An antibody Fv against a DUF2577 domain-containing protein

The surface that this binder covers, on a DUF2577 domain-containing protein from Bacillales, is built around a helix. Proline, valine and leucine side chains make the helix and the loop before it largely hydrophobic, while an arginine and a lysine add positive charge farther along. Nearby, a strand runs into a loop with backbone groups available for hydrogen bonding.

Target sequence: MGKPNQKVVTHGVQALGLPPVVMNLFFRKAESFLPKHEFLVFEPQGNQVVIGDGDGKQLDTMQMTLPEKVWVKTDDYGDRLVITALLPREY

Starting binder: VH: QVQLQQWGAGLLKPSETLSLTCAVYGGSFSGYVYSWIRQPPGKGLEWIGEILDSGKTHYNPSLKSRVTMSVDTSKNQFSLKVSSVTAADTAVYFCARQGLQDLGDEVWGKGTTVTVSS VL: QSVLTQPPSASGTPGQRVSISCSGSSSLSKLDFVWWYQQLPGTAPKLLIFLTDDRPSGVPDRFSGSKSGTSASLAISGLRSEDEADYYCAAVDLLGFYLVFGTGTKVTVL

Here is the predicted structure of the unmutated complex.
Amino acid sequence: MGKPNQKVVTHGVQALGLPPVVMNLFFRKAESFLPKHEFLVFEPQGNQVVIGDGDGKQLDTMQMTLPEKVWVKTDDYGDRLVITALLPREY
Amino acid sequence: QVQLQQWGAGLLKPSETLSLTCAVYGGSFSGYVYSWIRQPPGKGLEWIGEILDSGKTHYNPSLKSRVTMSVDTSKNQFSLKVSSVTAADTAVYFCARQGLQDLGDEVWGKGTTVTVSS
Amino acid sequence: QSVLTQPPSASGTPGQRVSISCSGSSSLSKLDFVWWYQQLPGTAPKLLIFLTDDRPSGVPDRFSGSKSGTSASLAISGLRSEDEADYYCAAVDLLGFYLVFGTGTKVTVL
């Protein structure tokens, strides 16, 4: 991806108290699925997180604890991408 | 230049509580994660735990029952307590600060030698 | 229970390239992100690599990190006598949110 990107974490996601590496993991995974998938759902399922496209397709899994579902969406503003990690209720 | 300075009692008897403090000089306290790491003589590194500037903690599960970390934001300090020490707790103890957004922004203290005698 | 395993030692002559592997067990077997630290004798560790292949400002580009499959590597190119040190990988156990250091590798410059 040649244009710069901006990473945004909503208040709700910050309140989960996750380690910084997890926040970076959301963004690195989102970048790896661009440009084909601009919306990801990180769904906790016991001791793993299933990464989906929001339309029922599973894209990946991770061995990870996550307290609740996190959405990661990418918006193209022309001069930059904005990648946002948010809770569904904050949309 | 950001520097971490650490202090605390270096010689303990078994069953006492280890207490160490680390202060941040020349930089911001907010926006960082603070951790403690120890190294027994001649051995590798062992992560003890971390505390976010919000007060949220994560601990090494092998030590969690004996470990408490805290912050004092008014003094730009964070602290470690390890209860019920034994000879196995003899080590050099390091404090460290890591950026929440810039994970390459990481600074370590010089270490404090802690010896648990008999 | 999770362990990050490194070779106990590695060696090379000045100017050579030395590589150190890091692999995890159990919940660390995937090694999504790895840190590398250099520890010179009698000093605190110094961060060389974060997030598998990123370098902090001030770390020379002859230190590089990579991952292939589930194994991570630190490479030191243009080996110098001052690179003689212990090297540790580290990774976060994402189930319990705790950092694990590798077993350590002593690099000797011959």
């Amino acid at each position: 991806m040649g244009k710069p990107n901006q990473k945004v974490v909503t208040h709700g996601v910050q309140a989960l108290g996750l380690p910084p590496v997890v926040m970076n993991l959301f963004f690195r995974k989102a970048e790896s699925f661009l440009p084909k998938h601009e919306f990801l759902v990180f769904e906790p399922q016991g001791n793993q997180v299933v990464i989906g496209d929001g339309d029922g397709k599973q894209l990946d899994t991770m061995q990870m604890t996550l307290p609740e579902k996190v959405w990661v969406k990418t918006d193209d503003y022309g001069d930059r991408l904005v990648i946002t990690a948010l809770l569904p209720r904050e949309y | 230049q950001v520097q971490l300075q650490q202090w605390g009692a270096g010689l303990l008897k078994p069953s006492e509580t280890l207490s160490l403090t680390c202060a941040v000089y020349g930089g911001s306290f907010s926006g960082y994660v603070y951790s403690w790491i120890r190294q027994p003589p001649g051995k590798g590194l062992e992560w003890i735990g971390e505390i976010l500037d919000s007060g949220k903690t994560h601990y090494n599960p092998s030590l969690k029952s004996r470990v408490t970390m805290s912050v004092d934001t008014s003094k730009n300090q964070f602290s470690l307590k390890v209860s019920s020490v034994t000879a196995a707790d003899t080590a050099v103890y390091f404090c460290a600060r890591q950026g929440l957004q810039d994970l390459g922004d990481e600074v370590w203290g010089k270490g404090t030698t802690v010896t648990v005698s008999s | 229970q999770s362990v990050l395993t490194q070779p106990p030692s590695a060696s090379g002559t000045p100017g050579q390239r030395v590589s150190i592997s890091c692999s995890g067990s159990s919940s660390l077997s995937k090694l999504d992100f790895v840190w590398w630290y250099q520890q010179l004798p009698g000093t605190a560790p110094k961060l060389l690599i974060f997030l598998t292949d990123d370098r902090p400002s001030g770390v020379p580009d002859r230190f590089s990190g990579s991952k292939s499959g589930t194994s991570a590597s630190l490479a030191i190119s243009g080996l110098r006598s001052e690179d003689e040190a212990d090297y540790y990988c580290a990774a976060v156990d994402l189930l319990g949110f705790y950092l694990v250091f590798g077993t350590g590798t002593k690099v000797t410059v011959l």

Binder residues carry H: for the heavy chain or L: for the light chain, and target residues have no prefix. Numbering is sequential along each chain and follows no antibody scheme. All structures and outcomes here are computed predictions, not measurements.

In the starting design, the heavy chain touches P19, P20 and N24. The light chain covers much of the helix and reaches across to M64 and T65 with CDR-L3. Each variant is made from, and compared with, the best design so far, called the incumbent.

The first variant is L:D32→S/L:L94→I. In CDR-L1, L:D32 only grazes M62, while L:L94 in CDR-L3 packs against M64 and shares a backbone-to-backbone hydrogen bond with T65. This variant is predicted to lose a great deal of affinity. It cannot be placed reliably on the target, so there are no contacts to explain the loss or divide it between the substitutions.

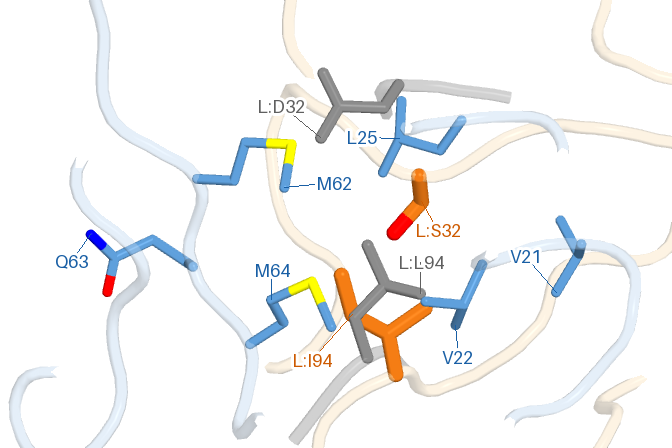
L:D32→S/L:L94→I near V21, L25, M62 and M64, with old side chains in gray, new ones in orange and target residues in blue. Each close-up shows one of several predicted models, with close polar atoms joined by dashes; a bond that most other predictions lack is treated as absent in the text.

L:L94→N changes only the leucine that rests on M64. What it produces is weaker predicted binding. Asparagine keeps both the M64 contact and the backbone bond to T65, although L:F97 loses its packing with T65 and L:L51 with N24. A polar amide is probably a poorer partner than leucine for a methionine side chain.

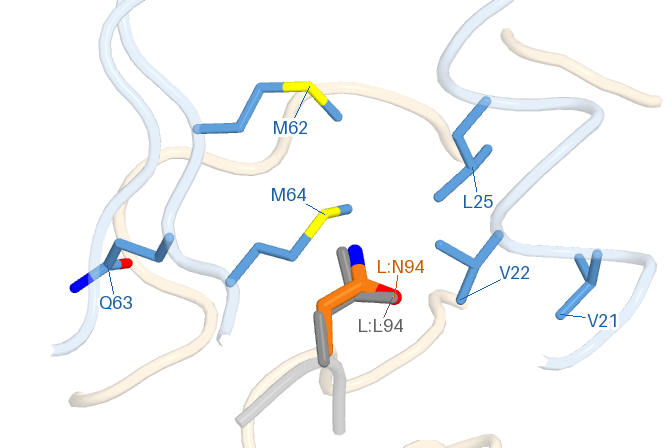
L:L94→N, shown with V21, L25, Q63 and M64.

L:F97→Y adds a hydroxyl to a CDR-L3 ring that lies against L18, P19, V22 and T65. With it, the binder is expected to rank above the incumbent, and the substitution is carried forward. Tyrosine keeps the packing and adds a hydrogen bond to the T65 backbone. In the heavy chain, H:L52 and H:K56 now meet G17, and H:L103 meets P20. A reasonable inference is that a polar group suits this spot, where hydrophobic surface borders accessible backbone.

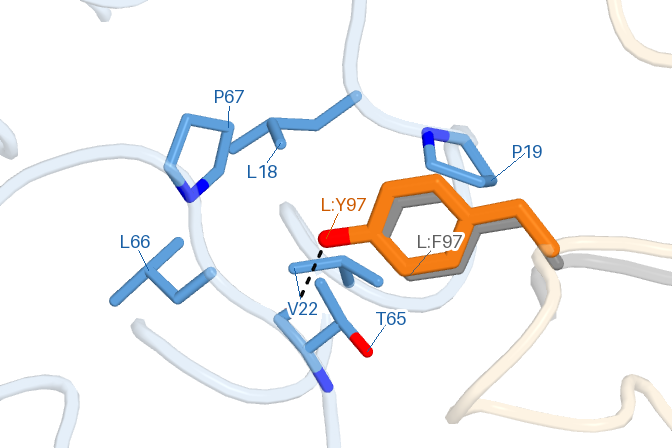
L:F97→Y, shown with L18, P19, V22 and T65.

H:L103→Y/L:F33→L alters two residues facing the helix. H:L103 in CDR-H3 touches P20 and N24, and L:F33 in CDR-L1 spans V21, L25 and R28. The calculations indicate that the pair strongly disfavors complex formation. The tyrosine keeps the old contacts and hydrogen-bonds to the P20 backbone, but L:L33 reaches only L25. Losing the broad aromatic face over the helix is a plausible cause, though neither substitution is tested alone.

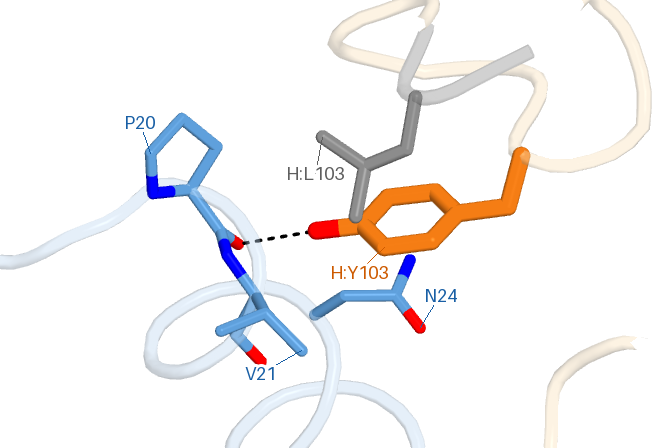
H:L103→Y, shown with P20, V21 and N24.

Next comes L:K30→G/L:L95→N. In the incumbent, L:K30 of CDR-L1 just brushes T61, while L:L95 of CDR-L3 sits against N47 and M64 and bonds to T65 through its backbone. As a result of these substitutions, predicted affinity decreases sharply. Glycine makes no lasting contact, and asparagine keeps the backbone bond without the packing. Reduced hydrophobic cover on M64 may be responsible, and glycine may also loosen its loop.

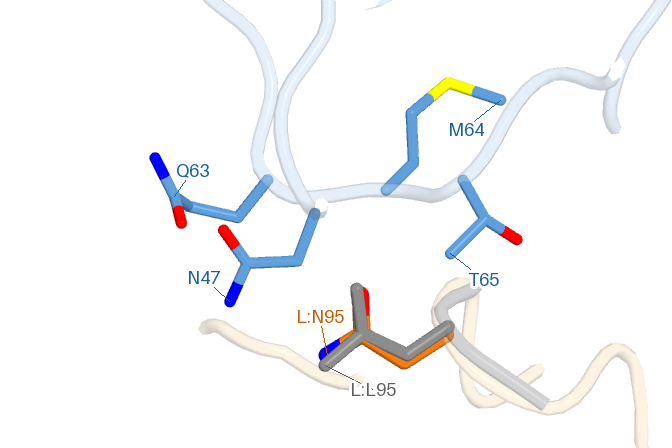
L:L95→N, shown with N47, Q63, M64 and T65.

L:L51→H/L:Y97→W replaces a CDR-L2 leucine lying on N24 and R28, along with the tyrosine that spans L18, P19, V22 and T65. In computed standing, this set roughly matches the incumbent, which stays. Histidine retains only R28. Tryptophan preserves the tyrosine's packing, extends to P67 and still bonds to the T65 backbone, as its ring NH allows. Both changes may be tolerated, or a gain at one may offset a loss at the other.

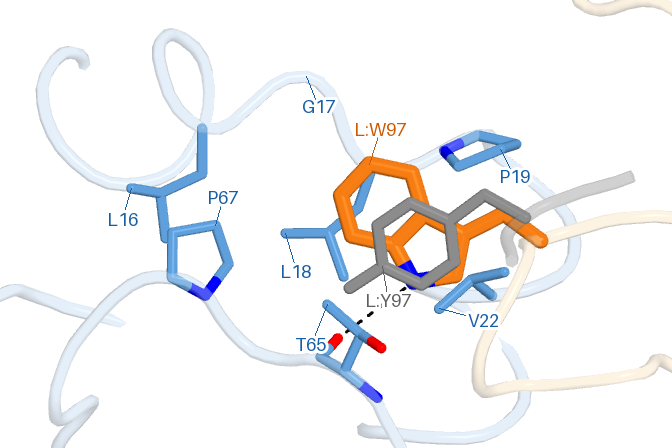
L:Y97→W, shown with L18, P19, V22, T65 and P67.

H:L103→W/L:L51→N removes two leucines that meet N24, the first also touching P20 and the second R28. This variant loses affinity in the prediction. Tryptophan lies against V21 and N24, while asparagine contacts R28 and bonds to it through the binder's backbone. The salt bridge from L:D54 to R28 disappears, and one forms between L:D32 and K29. Disturbed charge pairing at R28 could contribute, but the cause cannot be assigned to either substitution.

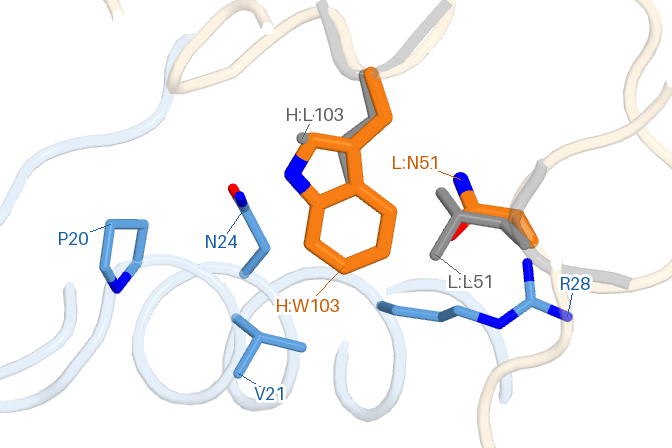
H:L103→W/L:L51→N near P20, V21, N24 and R28, with the old binder laid onto the new pose.

H:L103→A/L:Y97→G trims the leucine on P20 and N24 and deletes the ring between P19 and T65. What this produces is much weaker modelled binding. Alanine only skims R28, and glycine hardly reaches P19, V21 and V22. The binder shifts on the target, taking H:V33 off P20 and breaking the bond from H:H58 to G17. Removing so much bulk, while adding flexibility to CDR-L3, probably unseats it.

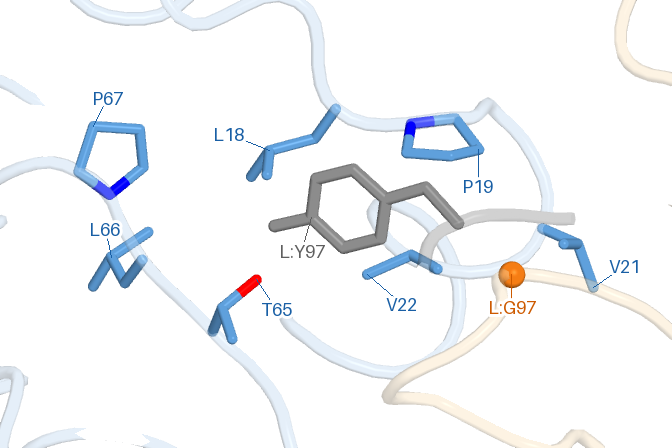
L:Y97→G, shown with L18, P19, V21, V22 and T65.

H:L52→H/L:Y97→T changes the same tyrosine together with a CDR-H2 leucine that rests on G17. With this pair, the binder is predicted to rank far below the incumbent. Histidine makes only glancing contact with L18, P19 and P20, and threonine holds only P19. The hydrogen bonds from H:H58 to G17 and from L:L95 to T65 also go. A short, beta-branched residue may suit CDR-L3 poorly, although the histidine could equally be at fault.

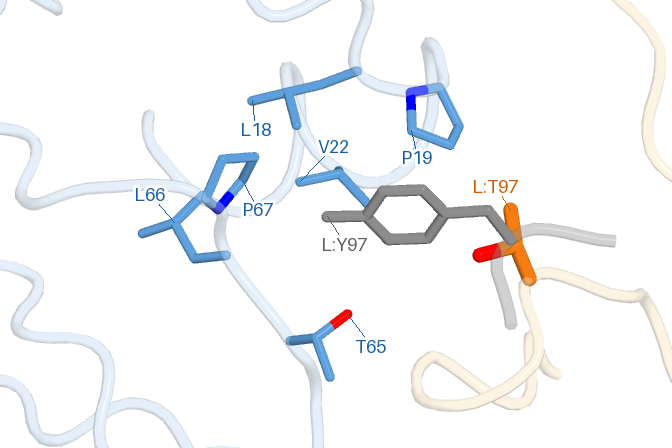
L:Y97→T, shown with L18, P19, V22 and T65.

L:Y97→Q replaces the tyrosine alone, with its broad packing and its bond to T65. The calculations indicate that this is about neutral toward complex formation, and the incumbent keeps its tyrosine. Glutamine packs only against P19 and lacks the T65 bond, so neither the ring nor that bond is indispensable. The heavy chain may compensate: it gives up contacts at G17, but H:L52 and H:L100 settle on P20, and the H:L100 backbone bonds to N24.

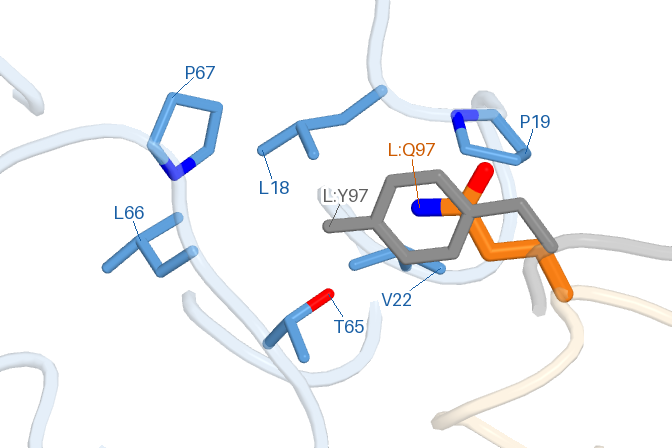
L:Y97→Q, shown with L18, P19, V22 and T65.

L:V92→I/L:L94→T lies wholly in CDR-L3. L:V92 touches V21, and L:L94 now packs between L25 and M64 while bonding to T65. As a result of the pair, computed affinity falls steeply. Isoleucine stays on V21, and threonine meets M64 and bonds to the Q63 backbone, but both L:T94 and L:L95 lack the backbone bonds to T65. Threonine, like the isoleucine tried earlier in place of L:L94, branches next to the backbone and may distort this loop. Both came with a second substitution, so the explanation is tentative.

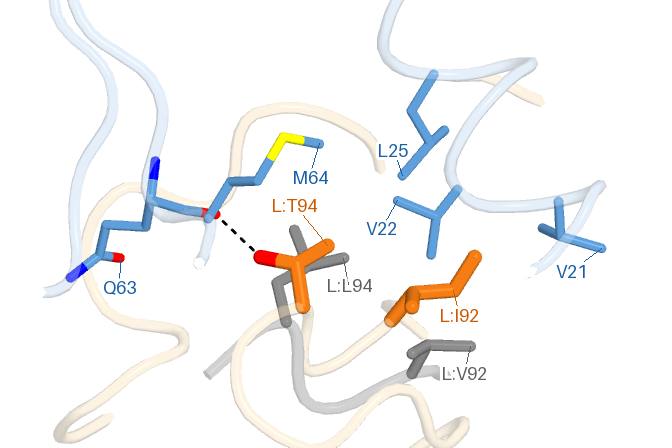
L:V92→I/L:L94→T, shown with V21, L25, Q63 and M64.

H:H58→W acts on a CDR-H2 histidine that lies against P19 and bonds to the G17 backbone. In predicted binding, this variant outperforms the incumbent and takes its place. Tryptophan keeps the hydrogen bond and spreads over L18, P19 and P20, while H:L52 and H:L100 also meet P20. Proline rings pack well against aromatic faces, so the likely benefit is a larger face that still carries a hydrogen bond donor.

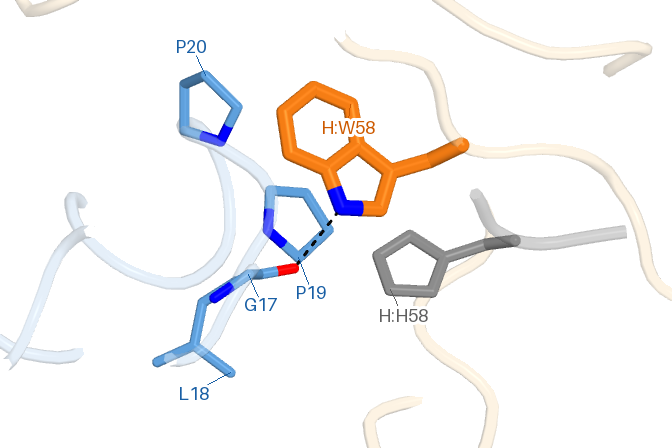
H:H58→W, shown with G17, L18, P19 and P20.

H:L103→G removes a side chain that, in the new incumbent, touches only N24. This variant is predicted to keep about the same affinity, and it is not carried forward. Glycine has no persistent target contact, and L:W35 picks up L25. The leucine evidently adds little in this setting, perhaps because a polar asparagine offers it little hydrophobic surface.

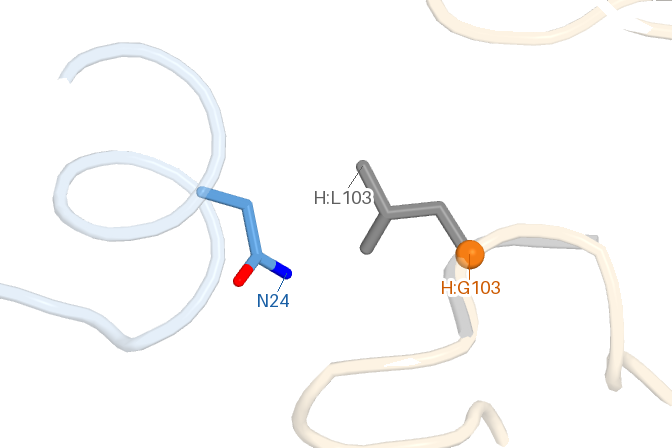
H:L103→G, shown with N24.

H:E50→L/L:Y97→N involves a CDR-H2 glutamate at the fringe of P19 and P20, and the tyrosine that now covers L18, P19 and V22 and bonds to T65. What it produces is essentially unaltered predicted binding, so the incumbent stays. Leucine makes no stable contact and asparagine holds only P19, while L:W35 gains L25 and L:L95 gains Q63. The result resembles that for glutamine. Threonine also held only P19, so direct contacts at this position do not explain why its variant fared so differently.

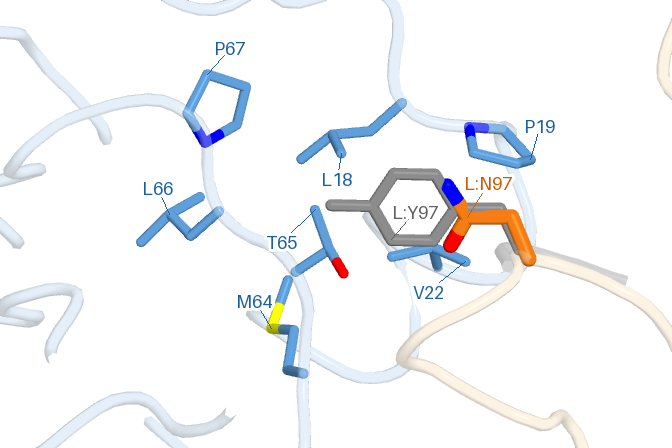
L:Y97→N, shown with L18, P19, V22 and T65.

H:L100→V/L:L99→W changes the third CDR of each chain. H:L100 rests on P20 and bonds to N24 through its backbone, whereas L:L99 has no regular contact with the target. With these substitutions, the binder is expected to rank above the incumbent, and both are kept. Valine preserves the old contacts, and tryptophan reaches V21, which L:V92 no longer touches. In CDR-L1, L:S26 gains a backbone bond to Q63 and L:D32 packs against K29. Fuller burial of V21 is a plausible reason, but the two contributions cannot be separated.

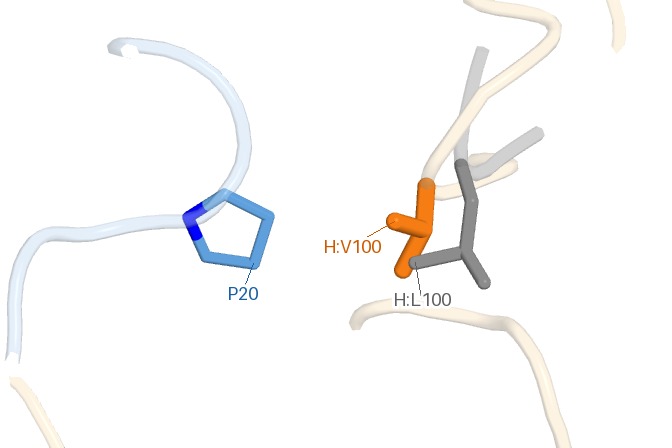
H:L100→V, shown with P20.

The best design overall is therefore H:H58→W/H:L100→V/L:F97→Y/L:L99→W. It is predicted to bind far better than the start, and its interface is modelled with confidence.

Final binder: VH: QVQLQQWGAGLLKPSETLSLTCAVYGGSFSGYVYSWIRQPPGKGLEWIGEILDSGKTWYNPSLKSRVTMSVDTSKNQFSLKVSSVTAADTAVYFCARQGVQDLGDEVWGKGTTVTVSS VL: QSVLTQPPSASGTPGQRVSISCSGSSSLSKLDFVWWYQQLPGTAPKLLIFLTDDRPSGVPDRFSGSKSGTSASLAISGLRSEDEADYYCAAVDLLGYYWVFGTGTKVTVL

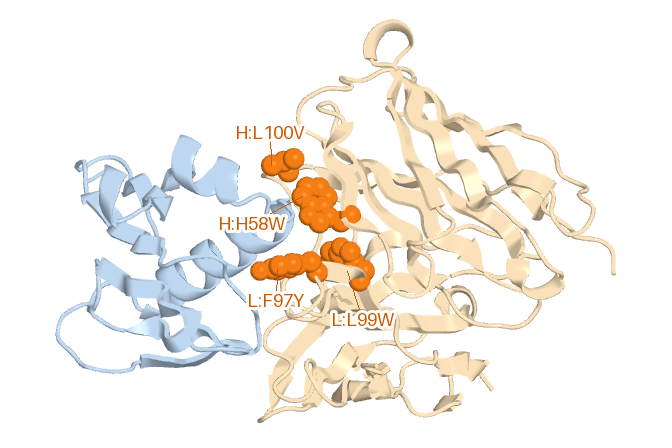
The whole final complex, with the target in pale blue, the binder in pale orange and the side chains that differ from the start as orange spheres.

The predictions favor a binder that covers the hydrophobic stretch from L18 to L25 with aromatic and aliphatic side chains. H:W58 lies over the prolines and bonds to the G17 backbone, H:V33, H:L52 and H:V100 surround P20, L:W35 and L:W99 meet V21, and L:F33 covers L25 and R28. At L:Y97, tyrosine is preferred to phenylalanine, but glutamine does about as well, as do tryptophan and asparagine in paired substitutions. This suggests a preference for a polar group set away from the backbone more than for a ring.

Beside the helix, the predictions favor the leucines L:L94 and L:L95 against M64, with the CDR-L3 backbone bonded to T65. The best design also pairs charges at the rim, L:D53 and L:D54 with R28, L:D32 with K29 and L:K30 with D60, although no variant isolates their worth. The H:L103 side chain appears dispensable. The predictions argue against asparagine in place of L:L94 and, less certainly because the evidence comes from pairs, against beta-branched residues there, glycine or threonine in place of L:Y97, a smaller residue for L:F33 and a polar one for L:L95.